# Design review of a nanobody against a bacterial PI-PLC Y-box domain-containing protein

The target was a PI-PLC Y-box domain-containing protein from bacteria.

Target sequence, possibly a single domain: MDFNKKLMFEYKNYKGEVSLRHVYPQGIRYGSTEWHPEEQWLLKAWDYAKGDYREFAMKDILEFM

Starting nanobody, numbered sequentially rather than by an antibody scheme: QVQLVESGGGLVQAGGSLRLSCAASGNILKNNIFGWYRQTPGSQRELVATIVNMDTNDAGNTNYVDSVKGRFTISGDNAKNTVYLQMSSLKPEDTAVYYCNLQQYPKDSDDTYNYWGQGTQVTVSS

Modelled complex:
Amino acid sequence: MDFNKKLMFEYKNYKGEVSLRHVYPQGIRYGSTEWHPEEQWLLKAWDYAKGDYREFAMKDILEFM
Amino acid sequence: QVQLVESGGGLVQAGGSLRLSCAASGNILKNNIFGWYRQTPGSQRELVATIVNMDTNDAGNTNYVDSVKGRFTISGDNAKNTVYLQMSSLKPEDTAVYYCNLQQYPKDSDDTYNYWGQGTQVTVSS
């Protein structure tokens, strides 16, 4: 994963819906969040469509584009 | 409550150009990604190009697969809720049905809404 360029990937949300995400990655960490209470690998990235930072569960990233 | 209508497909000789349009109607959210996909018989749909929030003025908001870089340009017209794919230097390998896709990202939710058009045929002859 290259943190110096944008990524596109298919992501499965909490309902199992798969959508395209366009992000600028900031880093990965092993931990938990309010929405992901089990410790796991999380990708922090700027989400271009939403205009905000988010953490994505890496197990729910299905395919990099 | 969203409809996508593609147009502009047809038969063209190799080296030629076509401009595809995708007109969107209904409740179009500000946070979205439009995409052009293409499909040949017996294969899965493949991504061609995307544009974030119909923002033509920021190259960081557009993406292309390598096989079309430098030949295809995606752009948006927010006033018309329409996205375009300008295709130049067309090759027989570009022959496919081209589909418009819209994914919408409600601001206060992790929900997504996904819509597809019916497709438009592009045929590139040698």
């Amino acid at each position: 994963m290259d943190f110096n360029k944008k990524l596109m990937f298919e992501y499965k949300n909490y309902k199992g819906e798969v959508s395209l995400r366009h992000v600028y990655p900031q880093g990965i960490r092993y931990g938990s969040t309010e929405w992901h209470p089990e410790e796991q690998w999380l990708l922090k990235a700027w989400d271009y469509a939403k205009g905000d930072y988010r953490e994505f569960a890496m197990k729910d990233i299905l395919e990099f584009m | 409550q969203v409809q996508l209508v593609e147009s502009g497909g047809g038969l063209v000789q190799a080296g030629g150009s076509l401009r595809l349009s995708c007109a969107a109607s209904g409740n179009i959210l500000k946070n979205n990604i439009f995409g052009w996909y293409r499909q040949t018989p017996g294969s899965q749909r493949e991504l061609v190009a995307t544009i974030v929030n119909m923002d033509t003025n920021d190259a960081g908001n557009t993406n292309y697969v390598d096989s079309v870089k430098g030949r295809f340009t995606i752009s948006g017209d927010n006033a018309k809720n329409t996205v375009y794919l300008q295709m130049s230097s067309l090759k027989p390998e570009d022959t496919a049905v081209y589909y418009c896709n819209l994914q919408q990202y409600p601001k206060d939710s992790d929900d997504t809404y996904n819509y597809w058009g019916q497709g438009t045929q592009v045929t590139v002859s040698s």

All structures and outcomes described here were computed, and none was verified by measurement.

1. Under N32D+P106S+D111N, predicted affinity for the target went down sharply. In the binder's CDR3, D111 had hydrogen-bonded to target Y14 and formed a salt bridge with target K15, whereas N111 only grazed K15. S106 lost the proline's backbone hydrogen bond to target K50, and position 32 in CDR1 had little contact with either residue in place. The lost bonds may have outweighed any relief of repulsion between D111 and target E17, but no single replacement could be blamed.

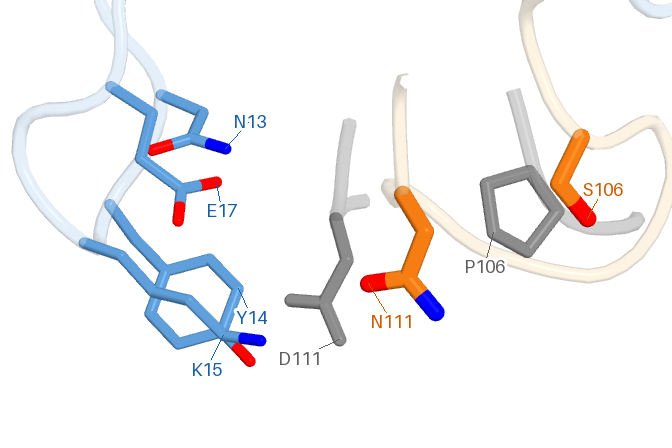
D111N and P106S are shown with target N13, Y14, K15 and E17, with old side chains in gray, new ones in orange and target residues in blue. Throughout, dashed lines are the polar contacts of just the one model drawn; the text counts only contacts that most of the models share.

2. With I33V+V52Y+Y105S made in the starting design, recognition of the target was predicted to improve. The binder shifted its pose. V33 in CDR1 left target L20 and lay against H22, Y48 and A49, while Y52 in CDR2 kept target H22 and Y48 and traded A49 for K6. In CDR3, S105 gave up the tyrosine's contacts with target L20 and R21 and hydrogen-bonded to target R54 and the A49 backbone. The replacements could only be credited jointly, and this mutant became the current lead.

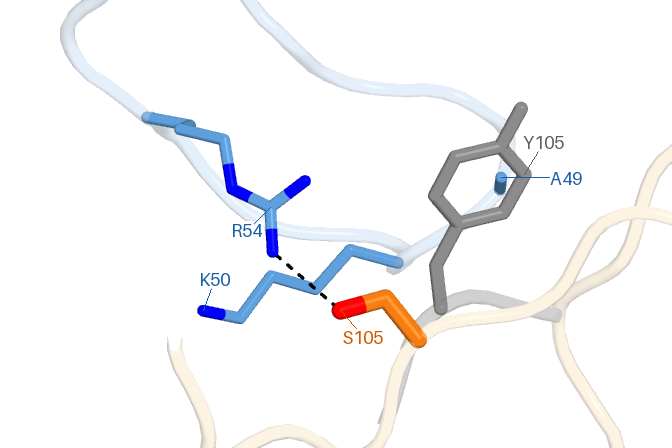
Y105S is shown with target A49, K50 and R54, with the old binder laid onto the new pose.

3. Carrying N31G, the binder was predicted to bind worse than the current lead. N31 in CDR1 had rested against target K50 and G51, but glycine only skimmed the loop from Y48 to G51. Binder N32 and P106 gained backbone hydrogen bonds to that loop, which apparently did not make up for the missing side chain and for bonds lost in CDR3.

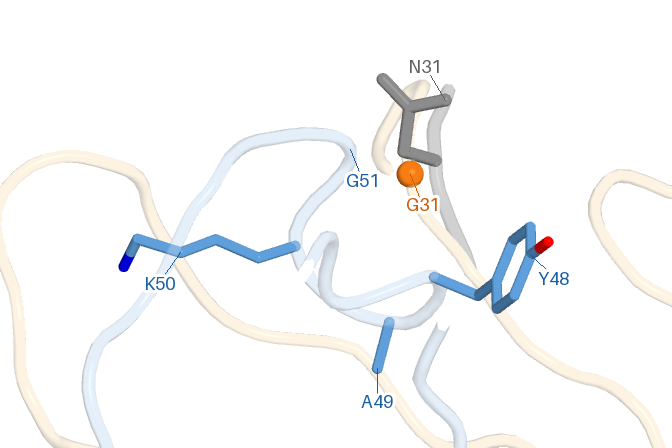
N31G is shown with target Y48, A49, K50 and G51.

4. With V33Y, the target was expected to be held far more weakly. V33 had fitted against target H22, Y48 and A49, and the mutant could not be placed reliably, so no new contacts could be read. A tyrosine ring was probably too bulky for a position that had accepted valine and isoleucine.

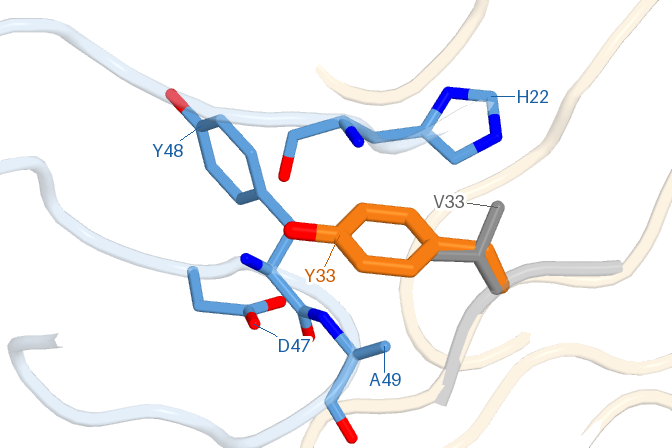
V33Y is shown with target H22, D47, Y48 and A49, with the mutant laid onto the earlier design's pose.

5. Y52I+S105D+S109T, when placed in the current lead, shifted computed binding very unfavorably. I52 lost the tyrosine's contact with target H22, and T109 in CDR3 kept a backbone hydrogen bond to target K50 but not to R54. D105 formed a salt bridge with target R54, yet also brought its negative charge close to target D47. Repulsion, poorer packing and lost bonds could all have contributed.

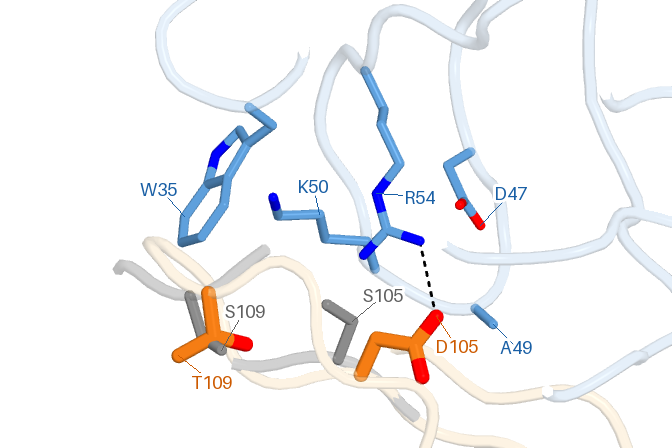
S105D and S109T are shown with target W35, D47, A49, K50 and R54.

6. Swapping in N31Y left the nanobody a stronger predicted binder of the target. Y31 met the same target residues as the asparagine, K50 and G51, and its flat ring plausibly covered the lysine's hydrocarbon stem and the exposed glycine more fully. Binder P106 gained a backbone hydrogen bond to target K50, while S105 lost its bond to target R54. This mutant became the current lead.

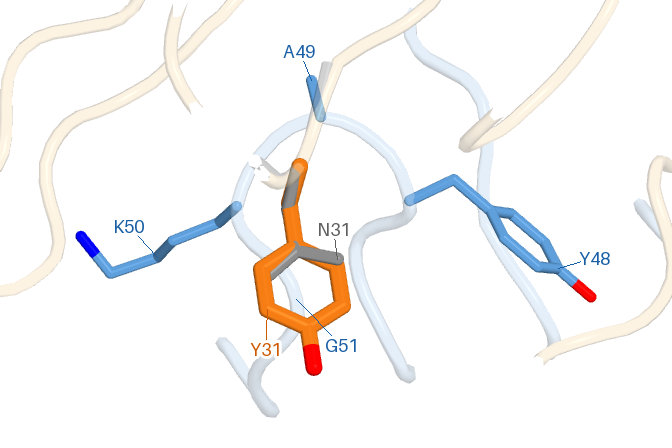
N31Y is shown with target Y48, A49, K50 and G51.

7. Under S105E, modelled affinity for the target fell steeply. E105 kept the serine's backbone bond to target A49 and added salt bridges to target K50 and R54. However, the backbones of binder P106, S109 and D110 lost their hydrogen bonds to that same pair. The longer, charged side chain seemed to compete with its own loop for partners.

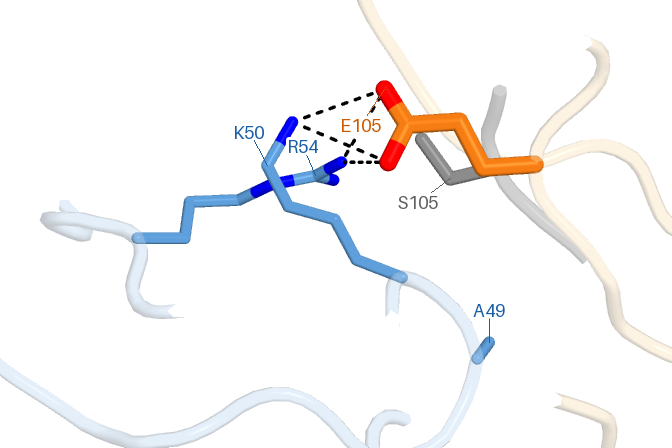
S105E is shown with target A49, K50 and R54.

8. With Y52A made, recognition of the target was predicted to deteriorate badly. Y52 had spanned target K6, H22 and Y48 and hydrogen-bonded to H22, whereas alanine reached only Y48. Binder N63 also lost its bond to target K6. The large ring appeared necessary to bridge this patch.

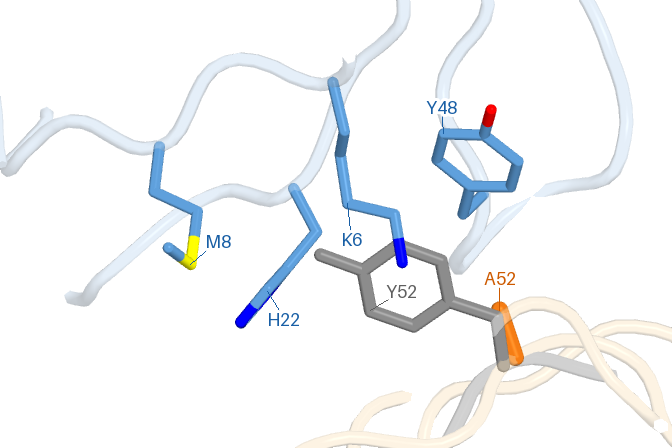
Y52A is shown with target K6, M8, H22 and Y48.

9. Carrying D110Y, the binder was computed to bind better than the current lead. D110 in CDR3 had formed salt bridges in the starting design, but by now it only lay against target W35 and bonded through its backbone to target R54. Y110 kept these contacts, reached target Y14 and hydrogen-bonded to target H36. These aromatic neighbors probably suited a ring better than an unpaired charge, and the mutant became the current lead.

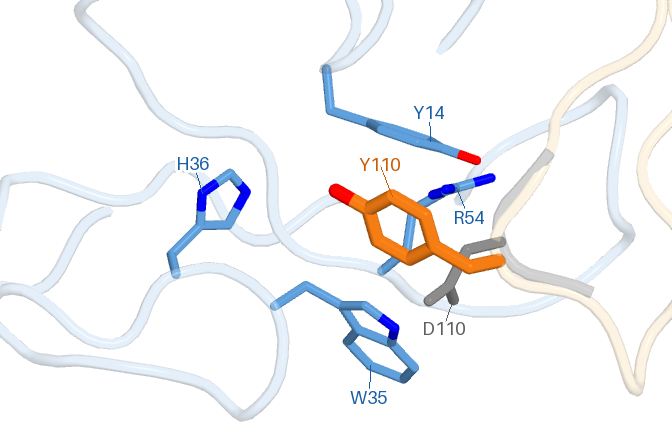
D110Y is shown with target Y14, W35, H36 and R54.

10. With Y31G, the target was predicted to be held much more weakly. The ring's contact with target K50 and G51 dwindled to a light brush along the loop, and binder S105 and N63 lost hydrogen bonds to target K50 and K6, respectively. As in mutant 3, a new backbone bond from binder N32 to target Y48 did not appear to compensate.

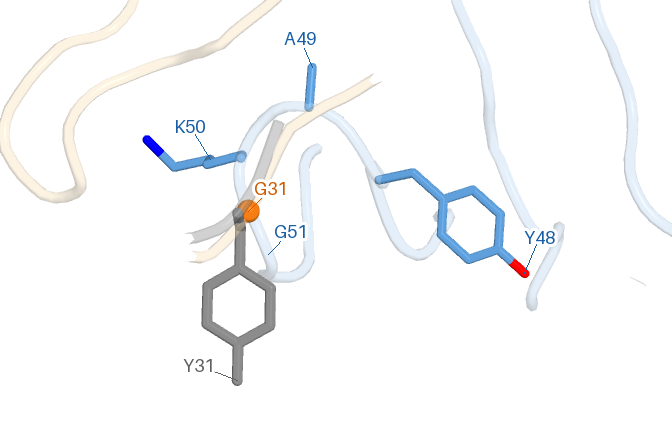
Y31G is shown with target Y48, A49, K50 and G51.

11. Y31L, when placed in the current lead, caused a large unfavorable shift in predicted binding. Leucine still touched target G51 but no longer covered K50. This suggested that hydrophobicity alone was insufficient, and that the reach and flat face of the ring mattered.

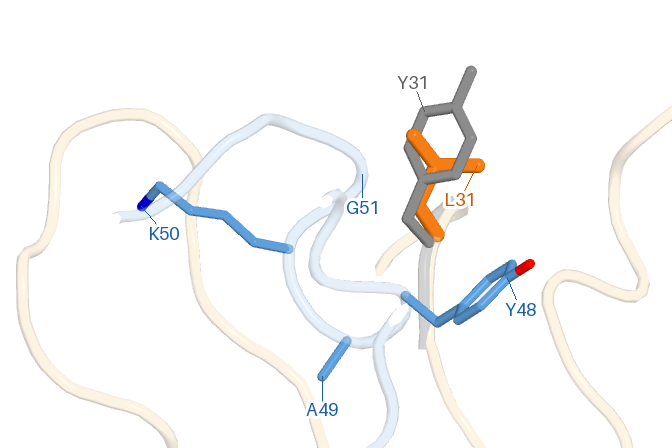
Y31L is shown with target Y48, A49, K50 and G51.

12. Swapping in T112D was expected to leave the nanobody a far weaker binder. T112 in CDR3 had leaned on target R21 and hydrogen-bonded to target R54, and aspartate formed salt bridges with both. Meanwhile, binder Q103 lost contact with target A49, and S105 lost its bond to target K50. The contacts did not explain so large a drop, although stripping water from a charged group may have been costly.

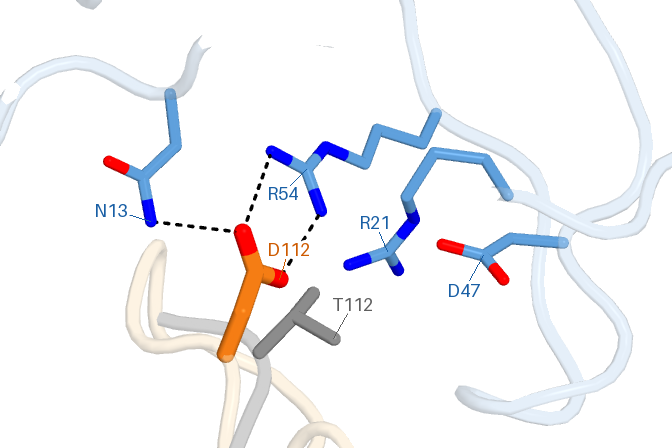
T112D is shown with target N13, R21, D47 and R54.

13. Under Q103K+S105A+Y110D, computed affinity dropped greatly. No dependable bound arrangement emerged, so only the old contacts offered clues. Q103 in CDR3 had hydrogen-bonded to the backbone of target L20, S105 to target K50 and R54, and Y110 to target H36. Undoing the gain of mutant 9 probably hurt, but the share of each replacement was unknown.

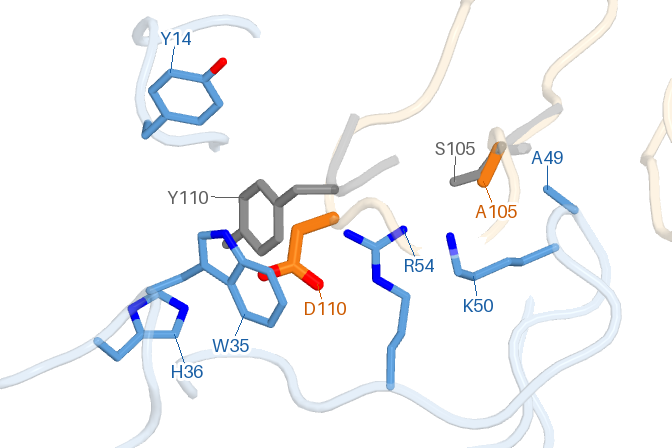
Y110D and S105A are shown with target Y14, W35, H36, A49, K50 and R54, with the mutant laid onto the earlier design's pose.

14. With Y31W+N32K+K107V made, modelled recognition of the target deteriorated. W31 covered target K50 and G51 as tyrosine had, and position 32 stayed at the fringe. In CDR3, V107 exchanged the lysine's hydrogen bond to the target G51 backbone for a backbone bond to target K50. Farther away, the binder's framework residue L47 came off target M8 and M65, although other contacts formed. The cause remained unclear.

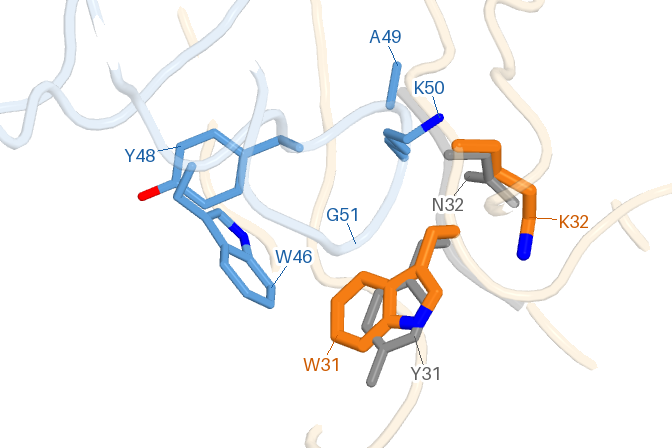
Y31W and N32K are shown with target W46, Y48, A49, K50 and G51.

15. Carrying D111L, the binder was expected to bind worse than the current lead. Leucine lay against target Y14 but could not reproduce the aspartate's hydrogen bond to it. That bond had also vanished in mutant 1, which supported the inference that it was worth more than nonpolar contact here.

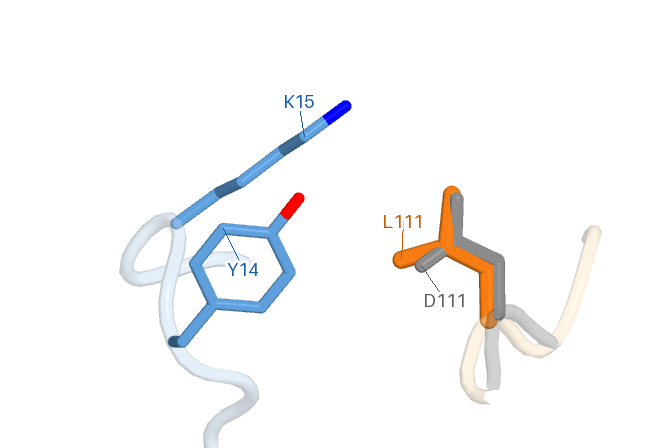
D111L is shown with target Y14 and K15.

16. With S105L, the predicted hold on the target was far weaker. Leucine kept the backbone bond to target A49 and pressed against A49 and K50, but lost the serine's hydrogen bonds to target K50 and R54. Binder P106 and K107 also lost their bonds to the target. As with glutamate, a larger side chain seemed to unsettle the neighboring CDR3 contacts.

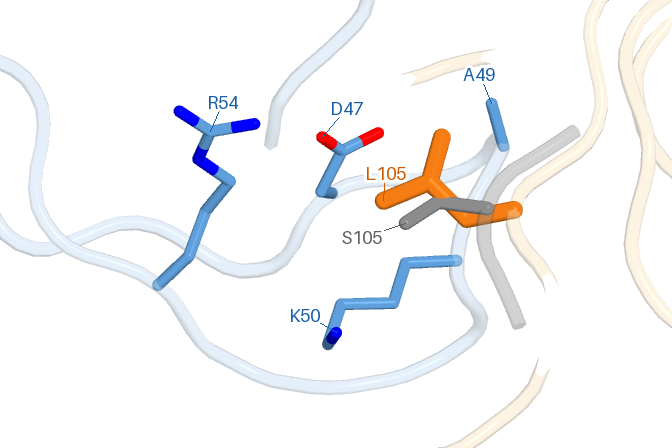
S105L is shown with target D47, A49, K50 and R54.

The best design overall was mutant 9, which carried N31Y+I33V+V52Y+Y105S+D110Y. It was predicted to bind far better than the starting nanobody, and its interface was modelled with confidence.

Final sequence: QVQLVESGGGLVQAGGSLRLSCAASGNILKYNVFGWYRQTPGSQRELVATIYNMDTNDAGNTNYVDSVKGRFTISGDNAKNTVYLQMSSLKPEDTAVYYCNLQQSPKDSYDTYNYWGQGTQVTVSS

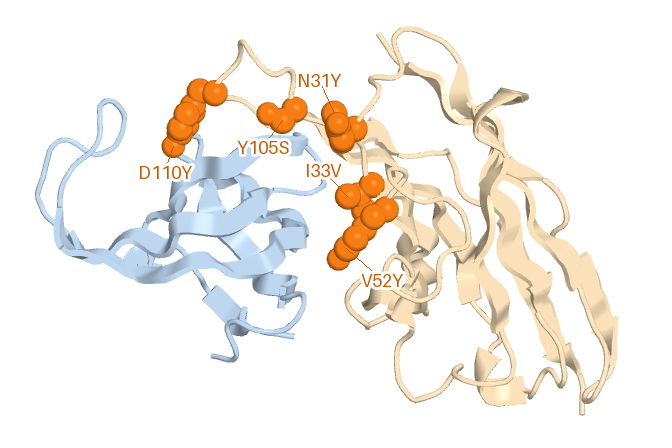
The whole final complex is shown with the target in pale blue, the binder in pale orange and the side chains that differ from the start as orange spheres.

The predictions favored a binder that gripped the target's Y48 to G51 loop and the patches beside it. Tyrosine was preferred at binder position 31 against target K50 and G51, at 52 across target K6, H22 and Y48, and at 110 among target Y14, W35 and H36. Small side chains were favored at 33 and 105, namely a nonpolar valine and a hydrogen-bonding serine, although these were only introduced together with Y52. Binder D111 and T112 were best retained for their hydrogen bonds to target Y14 and R54, respectively.

The predictions disfavored bulk at binder positions 33 and 105, removal of the rings at 31 and 52, and leucine at 111. They also disfavored acidic residues at 105 and 112, where each new salt bridge to the target's basic residues came with the loss of existing CDR3 hydrogen bonds.